The target was the lipid-binding SYLF domain-containing protein from Stella.

Target sequence: MVKWLVSTLAVLVLWTGTAVAQSEEQEVVDRARITASSMLSSPDYREARAQMRKAKGVIIIPSLVKGGFIVGGEGGSGVLMVRGRDGSWSNPSFVTMAAGSIGLQIGVQTAEVLFLIMTDKGLQSVMRDEFKMGADASVAVGPIGAGVEAGTTANLRADILSFSRTQGLFGGVSFEGSLIKPRLSWNERYYGRSASVRDVVLDRRVSSPGAEALRRSVVVN

Starting binder sequence: SDNEELLEEMLEQFEEMKEFFKEFYKEFEKDGDGGFMFQRFRAESPNGNEFVYRFSIYAKDYEEFEEELDEQFDEFKEEFRDWFREFFRQ

Modelled complex:
Amino acid sequence: MVKWLVSTLAVLVLWTGTAVAQSEEQEVVDRARITASSMLSSPDYREARAQMRKAKGVIIIPSLVKGGFIVGGEGGSGVLMVRGRDGSWSNPSFVTMAAGSIGLQIGVQTAEVLFLIMTDKGLQSVMRDEFKMGADASVAVGPIGAGVEAGTTANLRADILSFSRTQGLFGGVSFEGSLIKPRLSWNERYYGRSASVRDVVLDRRVSSPGAEALRRSVVVN
Amino acid sequence: SDNEELLEEMLEQFEEMKEFFKEFYKEFEKDGDGGFMFQRFRAESPNGNEFVYRFSIYAKDYEEFEEELDEQFDEFKEEFRDWFREFFRQ
Repeated sequence: MVKWLVSTLAVLVLWTGTAVAQSEEQEVVDRARITASSMLSSPDYREARAQMRKAKGVIIIPSLVKGGFIVGGEGGSGVLMVRGRDGSWSNPSFVTMAAGSIGLQIGVQTAEVLFLIMTDKGLQSVMRDEFKMGADASVAVGPIGAGVEAGTTANLRADILSFSRTQGLFGGVSFEGSLIKPRLSWNERYYGRSASVRDVVLDRRVSSPGAEALRRSVVVN
Repeated sequence: SDNEELLEEMLEQFEEMKEFFKEFYKEFEKDGDGGFMFQRFRAESPNGNEFVYRFSIYAKDYEEFEEELDEQFDEFKEEFRDWFREFFRQ
């Protein structure tokens, strides 16, 4: 009787362990999918969709900025994905982003950001390539709005294009900044083993079924 | 003057922003080497004169990040101070 109860309890504990709630990492993957799907299908972001067809990589930050009016606000988590030679997108490598703004009145808003990596120089720069090839990769703000025609070529020479959905910008003085860093501890938790950015996005040594919907959401026809 | 007091407050805010990014970089330094930053400063005077300053940093470690960030903020603050005094004096 007691031996059987102990066995049953061990099975129940194991079973309940496998029903643990979704991880932080998977939440970010799921939110990144929603951000990508929403932005790339929106009429306001036609240029982002057009450039995504040519992008070599993408960083998706479905971040929520809290206390961003005062420097020292919370950062957002996101993902980096790289397009392979066969056109398929890698599984996500996790990143963290600090976003800060200083405004005279209000700097706290929810922000969703896409960075489209358009060149090899841009890709090498964001992947923490110790080899520097001269001038820093350039970043340009991509054009947005319902009146913007797809295929607008305002800055084809930028290595990285940013597209954001930000509310509450006020006139006067505004300062916008983004610092993005890899988050390898999240890669380890998500994939179940240590995985560098390169292991995930170039060498493709890890994968997760939980990332399949995200990988499909960044495919643009 | 009141304009010099405002300028001083703004320069202090810029230093706080710089320190925020330094602290953020250090917080995540052990979670992976490297990182990149881009920053855009934009301001407009009452008469519509515009100030813009942009930079990017692609650092391999904190030492390089700190050095480049300090240099960029020092230059930015000097240019902002000169612009502010020229166009907010009126």

None of these binders was made or assayed; all structures and binding effects are predictions.

## Design 1: F76I

Phe76, in binder helix 2, rested against target Phe175. Taken alone, the F76I variant was predicted to bind about as tightly as the starting design, which remained the parent (the best design so far). Ile76 made no stable target contact, while binder Gln13 gained a hydrogen bond to the target Gly103 backbone and binder Phe20 reached target Phe69, possibly compensating.

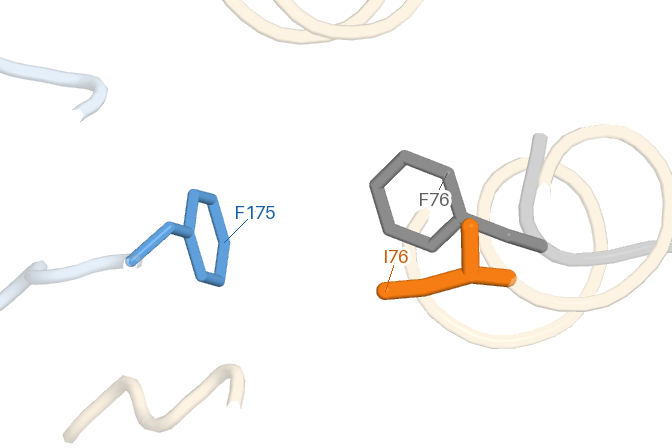
F76I beside target Phe175, with the old side chain in gray, the new one in orange and target residues in blue. Only one of the repeated predictions is pictured each time, with dashes for its possible hydrogen bonds; the text follows the consensus of the predictions, so the two can differ.

## Design 2: F14L and E44Q

Binder Phe14 (helix 1) contacted target Ile102, and binder Glu44 (strand 1) grazed target Gly172. Predicted affinity with F14L and E44Q declined from that of the parent, which was kept. No reliable bound arrangement emerged. Leucine may have covered Ile102 less well, but neither mutation was examined alone.

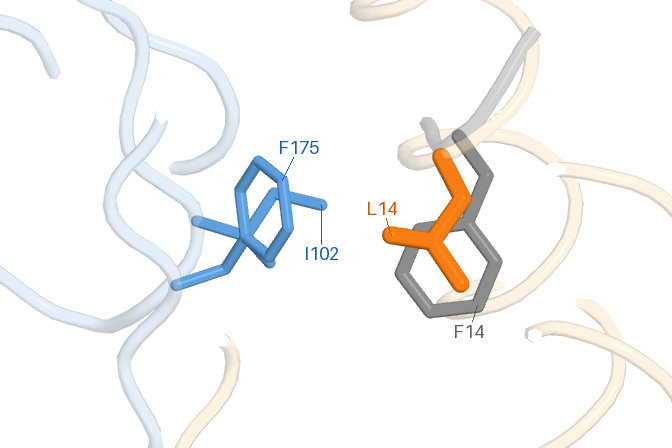
F14L beside target Ile102 and Phe175.

## Design 3: F65Y

Phe65, in binder helix 2, lay against target Leu179. Carrying F65Y, the binder was predicted to be far weaker than the parent, and the mutation was dropped. The complex could not be modelled confidently. The added hydroxyl may have been costly to bury beside a nonpolar leucine.

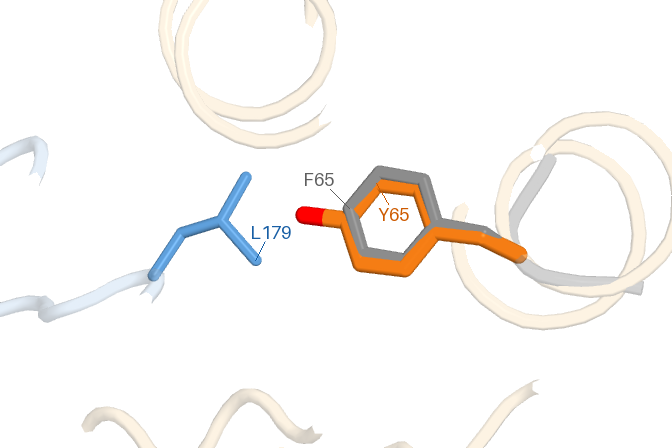
F65Y overlaid on the parent's pose, beside target Leu179.

## Design 4: E44V

Glu44, in binder strand 1, made only glancing contact with target Gly172. Taking on E44V produced essentially no change in computed binding, so the parent stood. Val44 found no consistent partner, and the backbone hydrogen bond between binder Arg42 and target Ser174 disappeared, suggesting that this end of the strand contributed little.

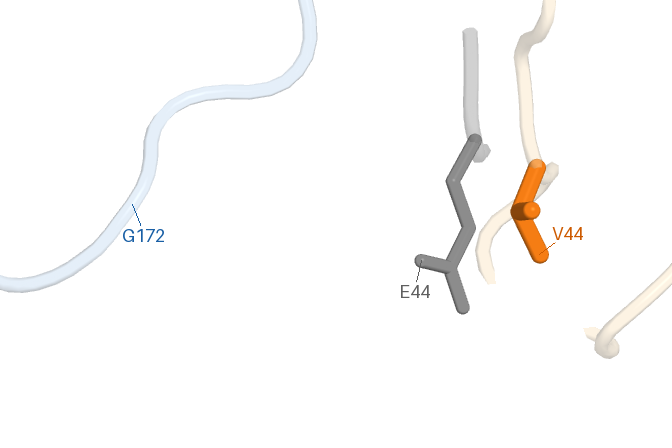
E44V near target Gly172.

## Design 5: R42F

Arg42, in binder strand 1, formed a main-chain hydrogen bond with target Ser174. With R42F included, the binder was expected to track the parent closely, and the mutation was not retained. Phe42 had no lasting target contact, and binder Phe20 lost touch with target Val71. The Ser174 bond again appeared dispensable.

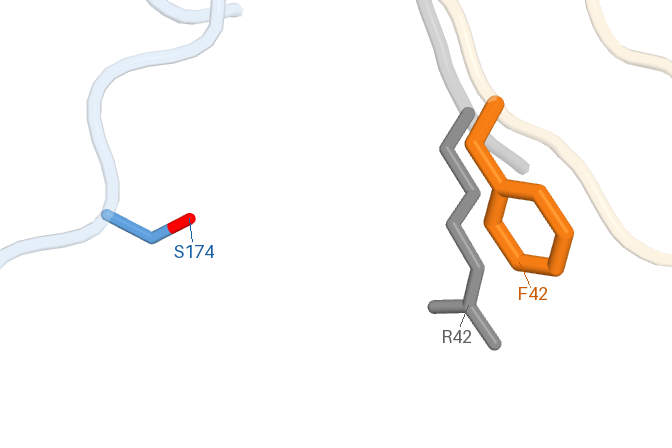
R42F near target Ser174.

## Design 6: Y25W

Tyr25, in binder helix 1, leaned on target Leu179 and Lys181. On its own, Y25W was predicted to tighten binding, and this variant became the parent. Trp25 touched the same residues. Its larger ring may have covered the leucine and the aliphatic stem of the lysine more fully.

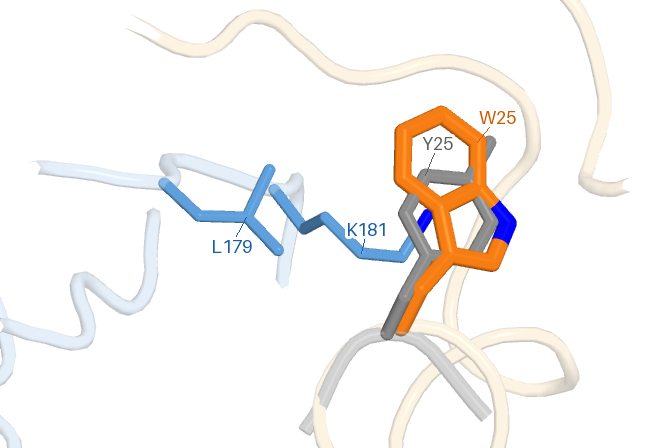
Y25W with target Leu179 and Lys181.

## Design 7: M17Q

Met17, in binder helix 1, contacted target Ser101, Ile102 and Phe175. Computed affinity with M17Q improved over the parent, and the mutation was carried forward with Y25W. Gln17 lay against target Gly100, Ile102 and Phe175 and hydrogen-bonded to the Ser101 backbone, while binder Gln39 lost contact with target Gly177. Glutamine probably helped by satisfying an exposed backbone group while retaining methionine-like reach.

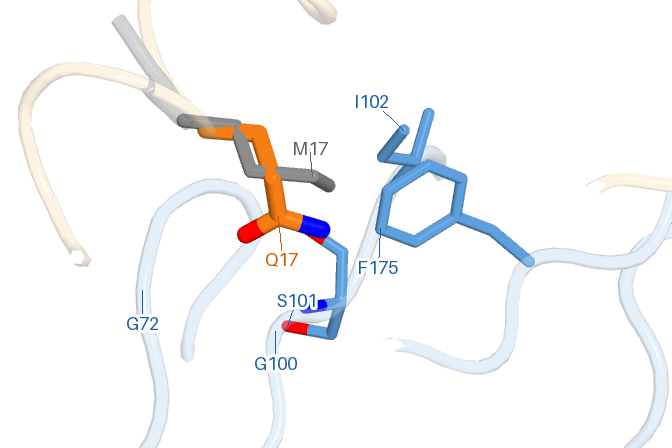
M17Q among target Gly100, Ser101, Ile102 and Phe175.

## Design 8: Q39K

Gln39, in binder strand 1, now rested on target Phe175. Bearing Q39K, the binder was modelled as much weaker than the parent and was set aside. Lys39 only brushed target Gly100, Ile102 and Gly177, and, among other shifts, binder Phe21 lost contact with Gly177. An unpaired charge in this largely nonpolar patch was a plausible cause.

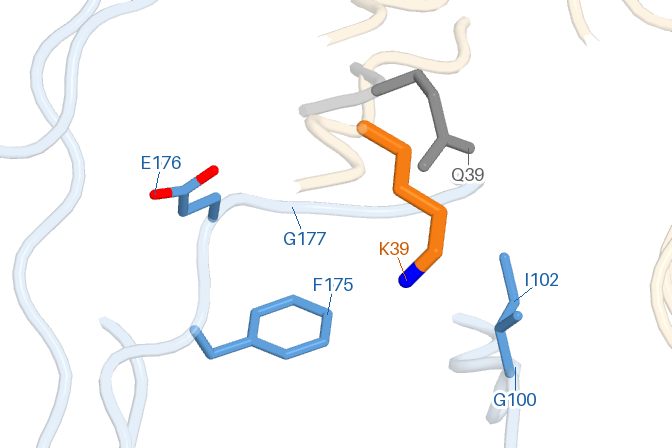
Q39K among target Gly100, Ile102, Phe175 and Gly177.

## Design 9: D31E

Asp31, in the binder loop after helix 1, formed a salt bridge with target Arg183 and hydrogen bonds with target Leu184 and Ser185. Introducing D31E left predicted binding about the same, and aspartate was kept. Glu31 preserved the hydrogen bonds and still touched Arg183, but lost the salt bridge and the packing against Ser185. The hydrogen bonds may therefore have mattered more than the charge pair.

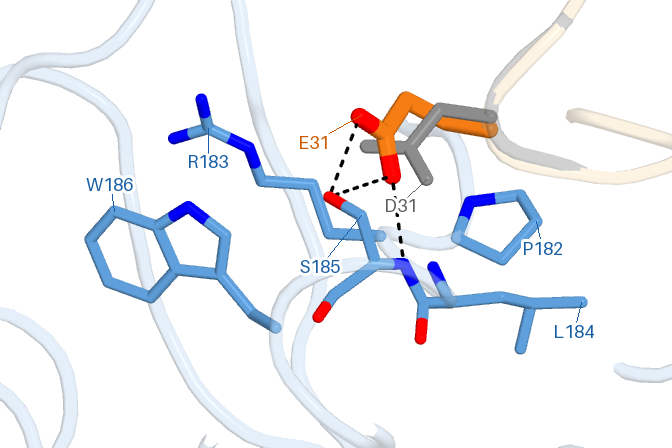
D31E beside target Arg183, Leu184 and Ser185.

## Design 10: M37L

Met37, in binder strand 1, covered target Ser178 and Leu179. With M37L in place, the binder was expected to roughly match the parent, which was retained. Leu37 kept both contacts, so either aliphatic side chain seemed adequate. Elsewhere, binder Phe41 reached target Ile102, while binder Arg40 lost its salt bridge to target Glu176 and binder Phe76 left target Phe175.

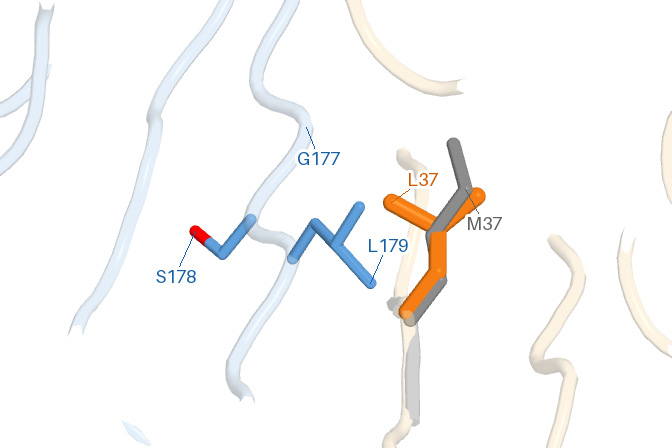
M37L beside target Gly177, Ser178 and Leu179.

## Design 11: F21E

Phe21, in binder helix 1, sat against target Ala98, Ala99, Gly177 and Leu179. Taken alone, the F21E variant was predicted to bind far less tightly than the parent and was discarded. No dependable binding geometry was obtained. A carboxylate probably paid heavily for shedding water on this nonpolar surface.

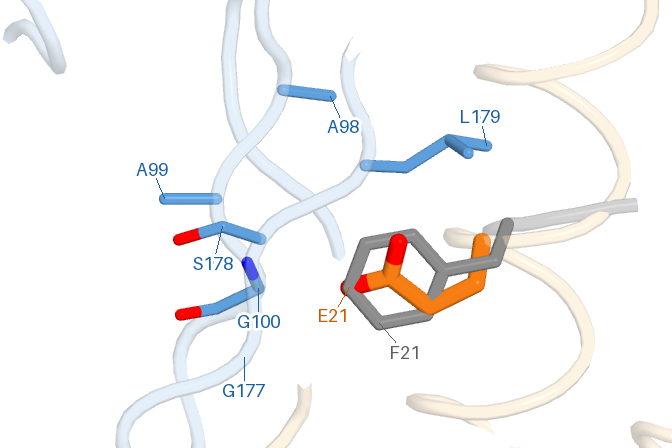
F21E overlaid on the parent's pose, among target Ala98, Ala99, Gly177 and Leu179.

## Design 12: F21L

F21L placed an aliphatic side chain at the same binder position, over target Ala98, Ala99, Gly177 and Leu179. Modelled affinity declined steeply from the parent, and phenylalanine stayed. Leu21 reached only Leu179. Binder Gln13 and Phe76 lost contact with target Ile102 and Phe175, respectively, and binder Gln17 lost its hydrogen bond. Hydrophobicity alone seemed insufficient; spanning these small target residues probably required a broad ring.

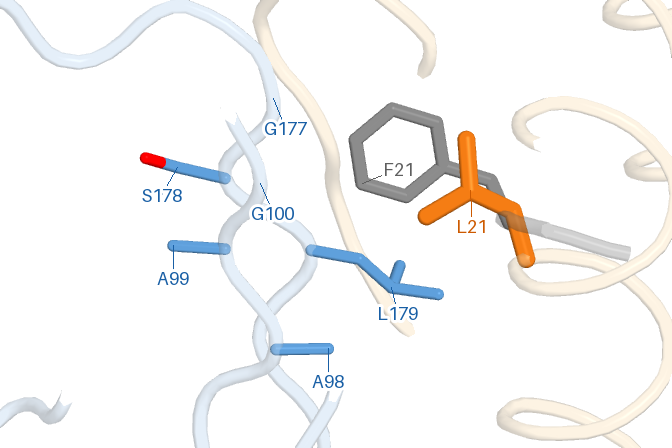
F21L among target Ala98, Ala99, Gly177 and Leu179.

## Design 13: Q17L and F41K

Binder Gln17 (helix 1) bonded to the target Ser101 backbone amid Gly100, Ile102 and Phe175, and binder Phe41 (strand 1) contacted target Val173 and Phe175. Carrying Q17L and F41K, the binder was predicted to be far weaker than the parent, and neither mutation was kept. Its placement on the target was uncertain. Removing the hydrogen-bonding amide, setting a charge against nonpolar residues, or both could have been responsible.

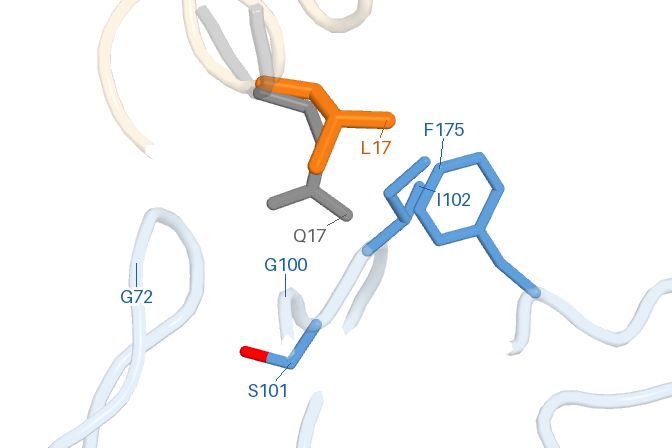
Q17L overlaid on the parent's pose, among target Gly100, Ser101, Ile102 and Phe175.

## Design 14: F20A and Q39F

Binder Phe20 (helix 1) lay across target Gly73, Ala98 and Gly100, and binder Gln39 (strand 1) touched target Phe175. Taking on F20A and Q39F resulted in a large computed loss of binding, so the parent stood. No trustworthy complex emerged. Alanine may have left the flat target patch uncovered, although a contribution from Q39F could not be excluded.

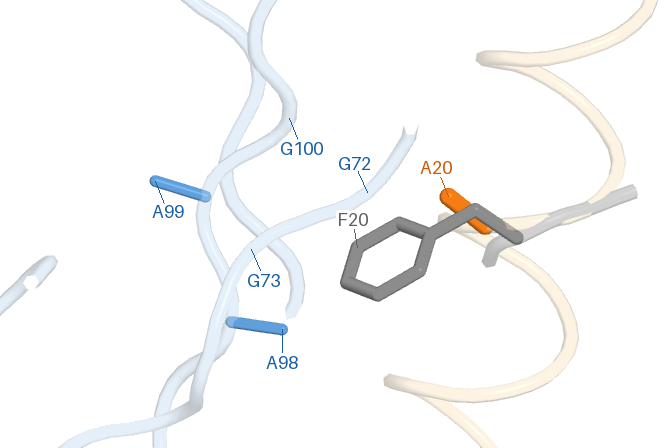
F20A overlaid on the parent's pose, near target Gly73, Ala98 and Gly100.

## Design 15: F65K

Phe65, in binder helix 2, still contacted target Leu179. With F65K included, the binder was expected to underperform the parent by a wide margin, and the mutation was rejected. The variant could not be positioned reliably. Together with F65Y, this suggested that the site tolerated polar groups poorly, whether charged or neutral.

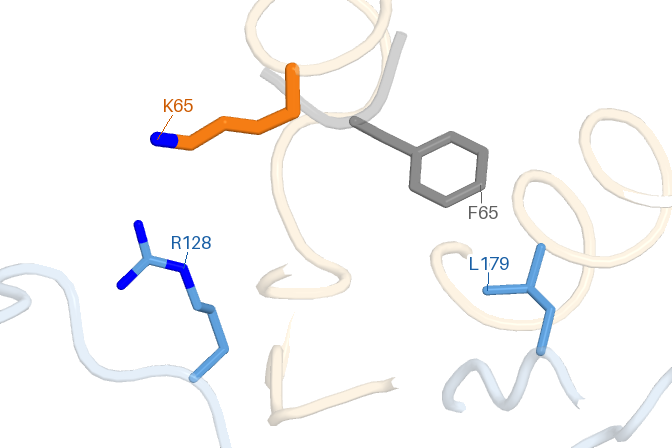
F65K overlaid on the parent's pose, near target Arg128 and Leu179.

## Design 16: Q39W and R40N

In binder strand 1, Gln39 touched target Phe175, and Arg40 held target Glu176 through a backbone hydrogen bond and a salt bridge. Taken together, Q39W and R40N were predicted to give tighter binding than the parent, and both were adopted. Trp39 contacted target Ile102, Glu176 and Gly177, while Asn40 kept only the backbone bond. Binder Phe41 moved from target Val173 and Phe175 to Ile102 and Glu176, binder Phe20 gained target Ala99, and binder Gln17 left Phe175. The uncharged indole may have filled the patch that disfavored lysine, but the two mutations were not separated.

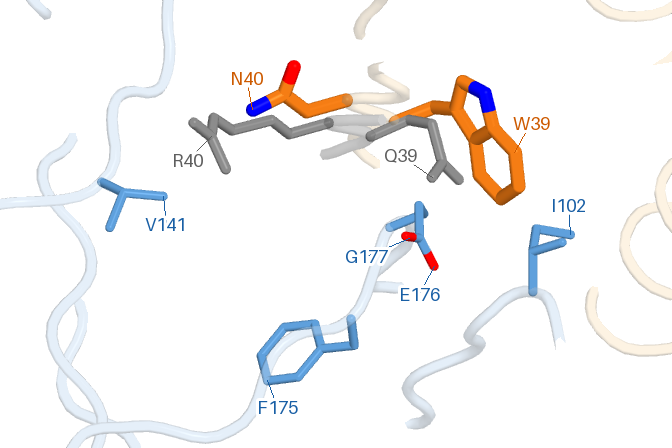
Q39W and R40N among target Ile102, Phe175, Glu176 and Gly177.

## Final design and target preferences

The best design combined M17Q, Y25W, Q39W and R40N and was predicted to bind far better than the starting binder.

Final binder sequence: SDNEELLEEMLEQFEEQKEFFKEFWKEFEKDGDGGFMFWNFRAESPNGNEFVYRFSIYAKDYEEFEEELDEQFDEFKEEFRDWFREFFRQ

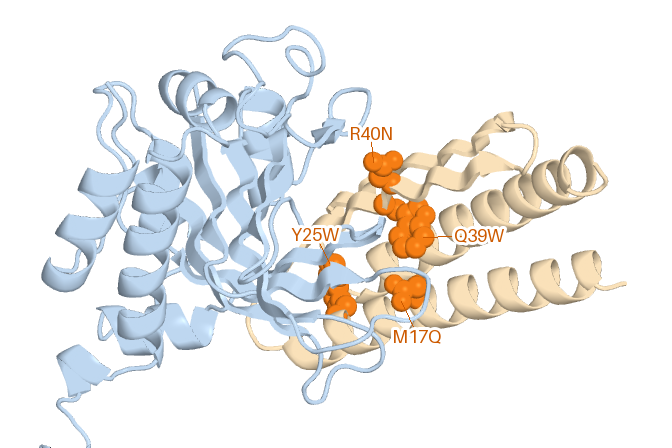
The final complex, with the target in pale blue, the binder in pale orange and side chains differing from the start as orange spheres.

The predictions favored an aromatic face on binder helix 1, with Phe20, Phe21, Phe24, Trp25 and Phe28 covering the target surface around Thr96, Ala98, Leu179 and Lys181. They also favored binder Phe65 against target Leu179, and a glutamine at binder position 17 to reach the target Ser101 backbone. Binder Phe14, Trp39 and Phe41 gathered around target Ile102, although their individual contributions were unresolved.

Binder positions 36, 38 and 40 paired through their backbones with target Ile180, Ser178 and Glu176, and either acidic residue at binder position 31 could hydrogen-bond to target Leu184 and Ser185. Binder positions 37, 42, 44 and 76 tolerated the single mutations tried. The predictions argued against leucine or glutamate at binder position 21, lysine at 39 and polar groups at 65. Less certainly, because the mutations were paired, they also disfavored smaller side chains at 14 and 20 and lysine at 41.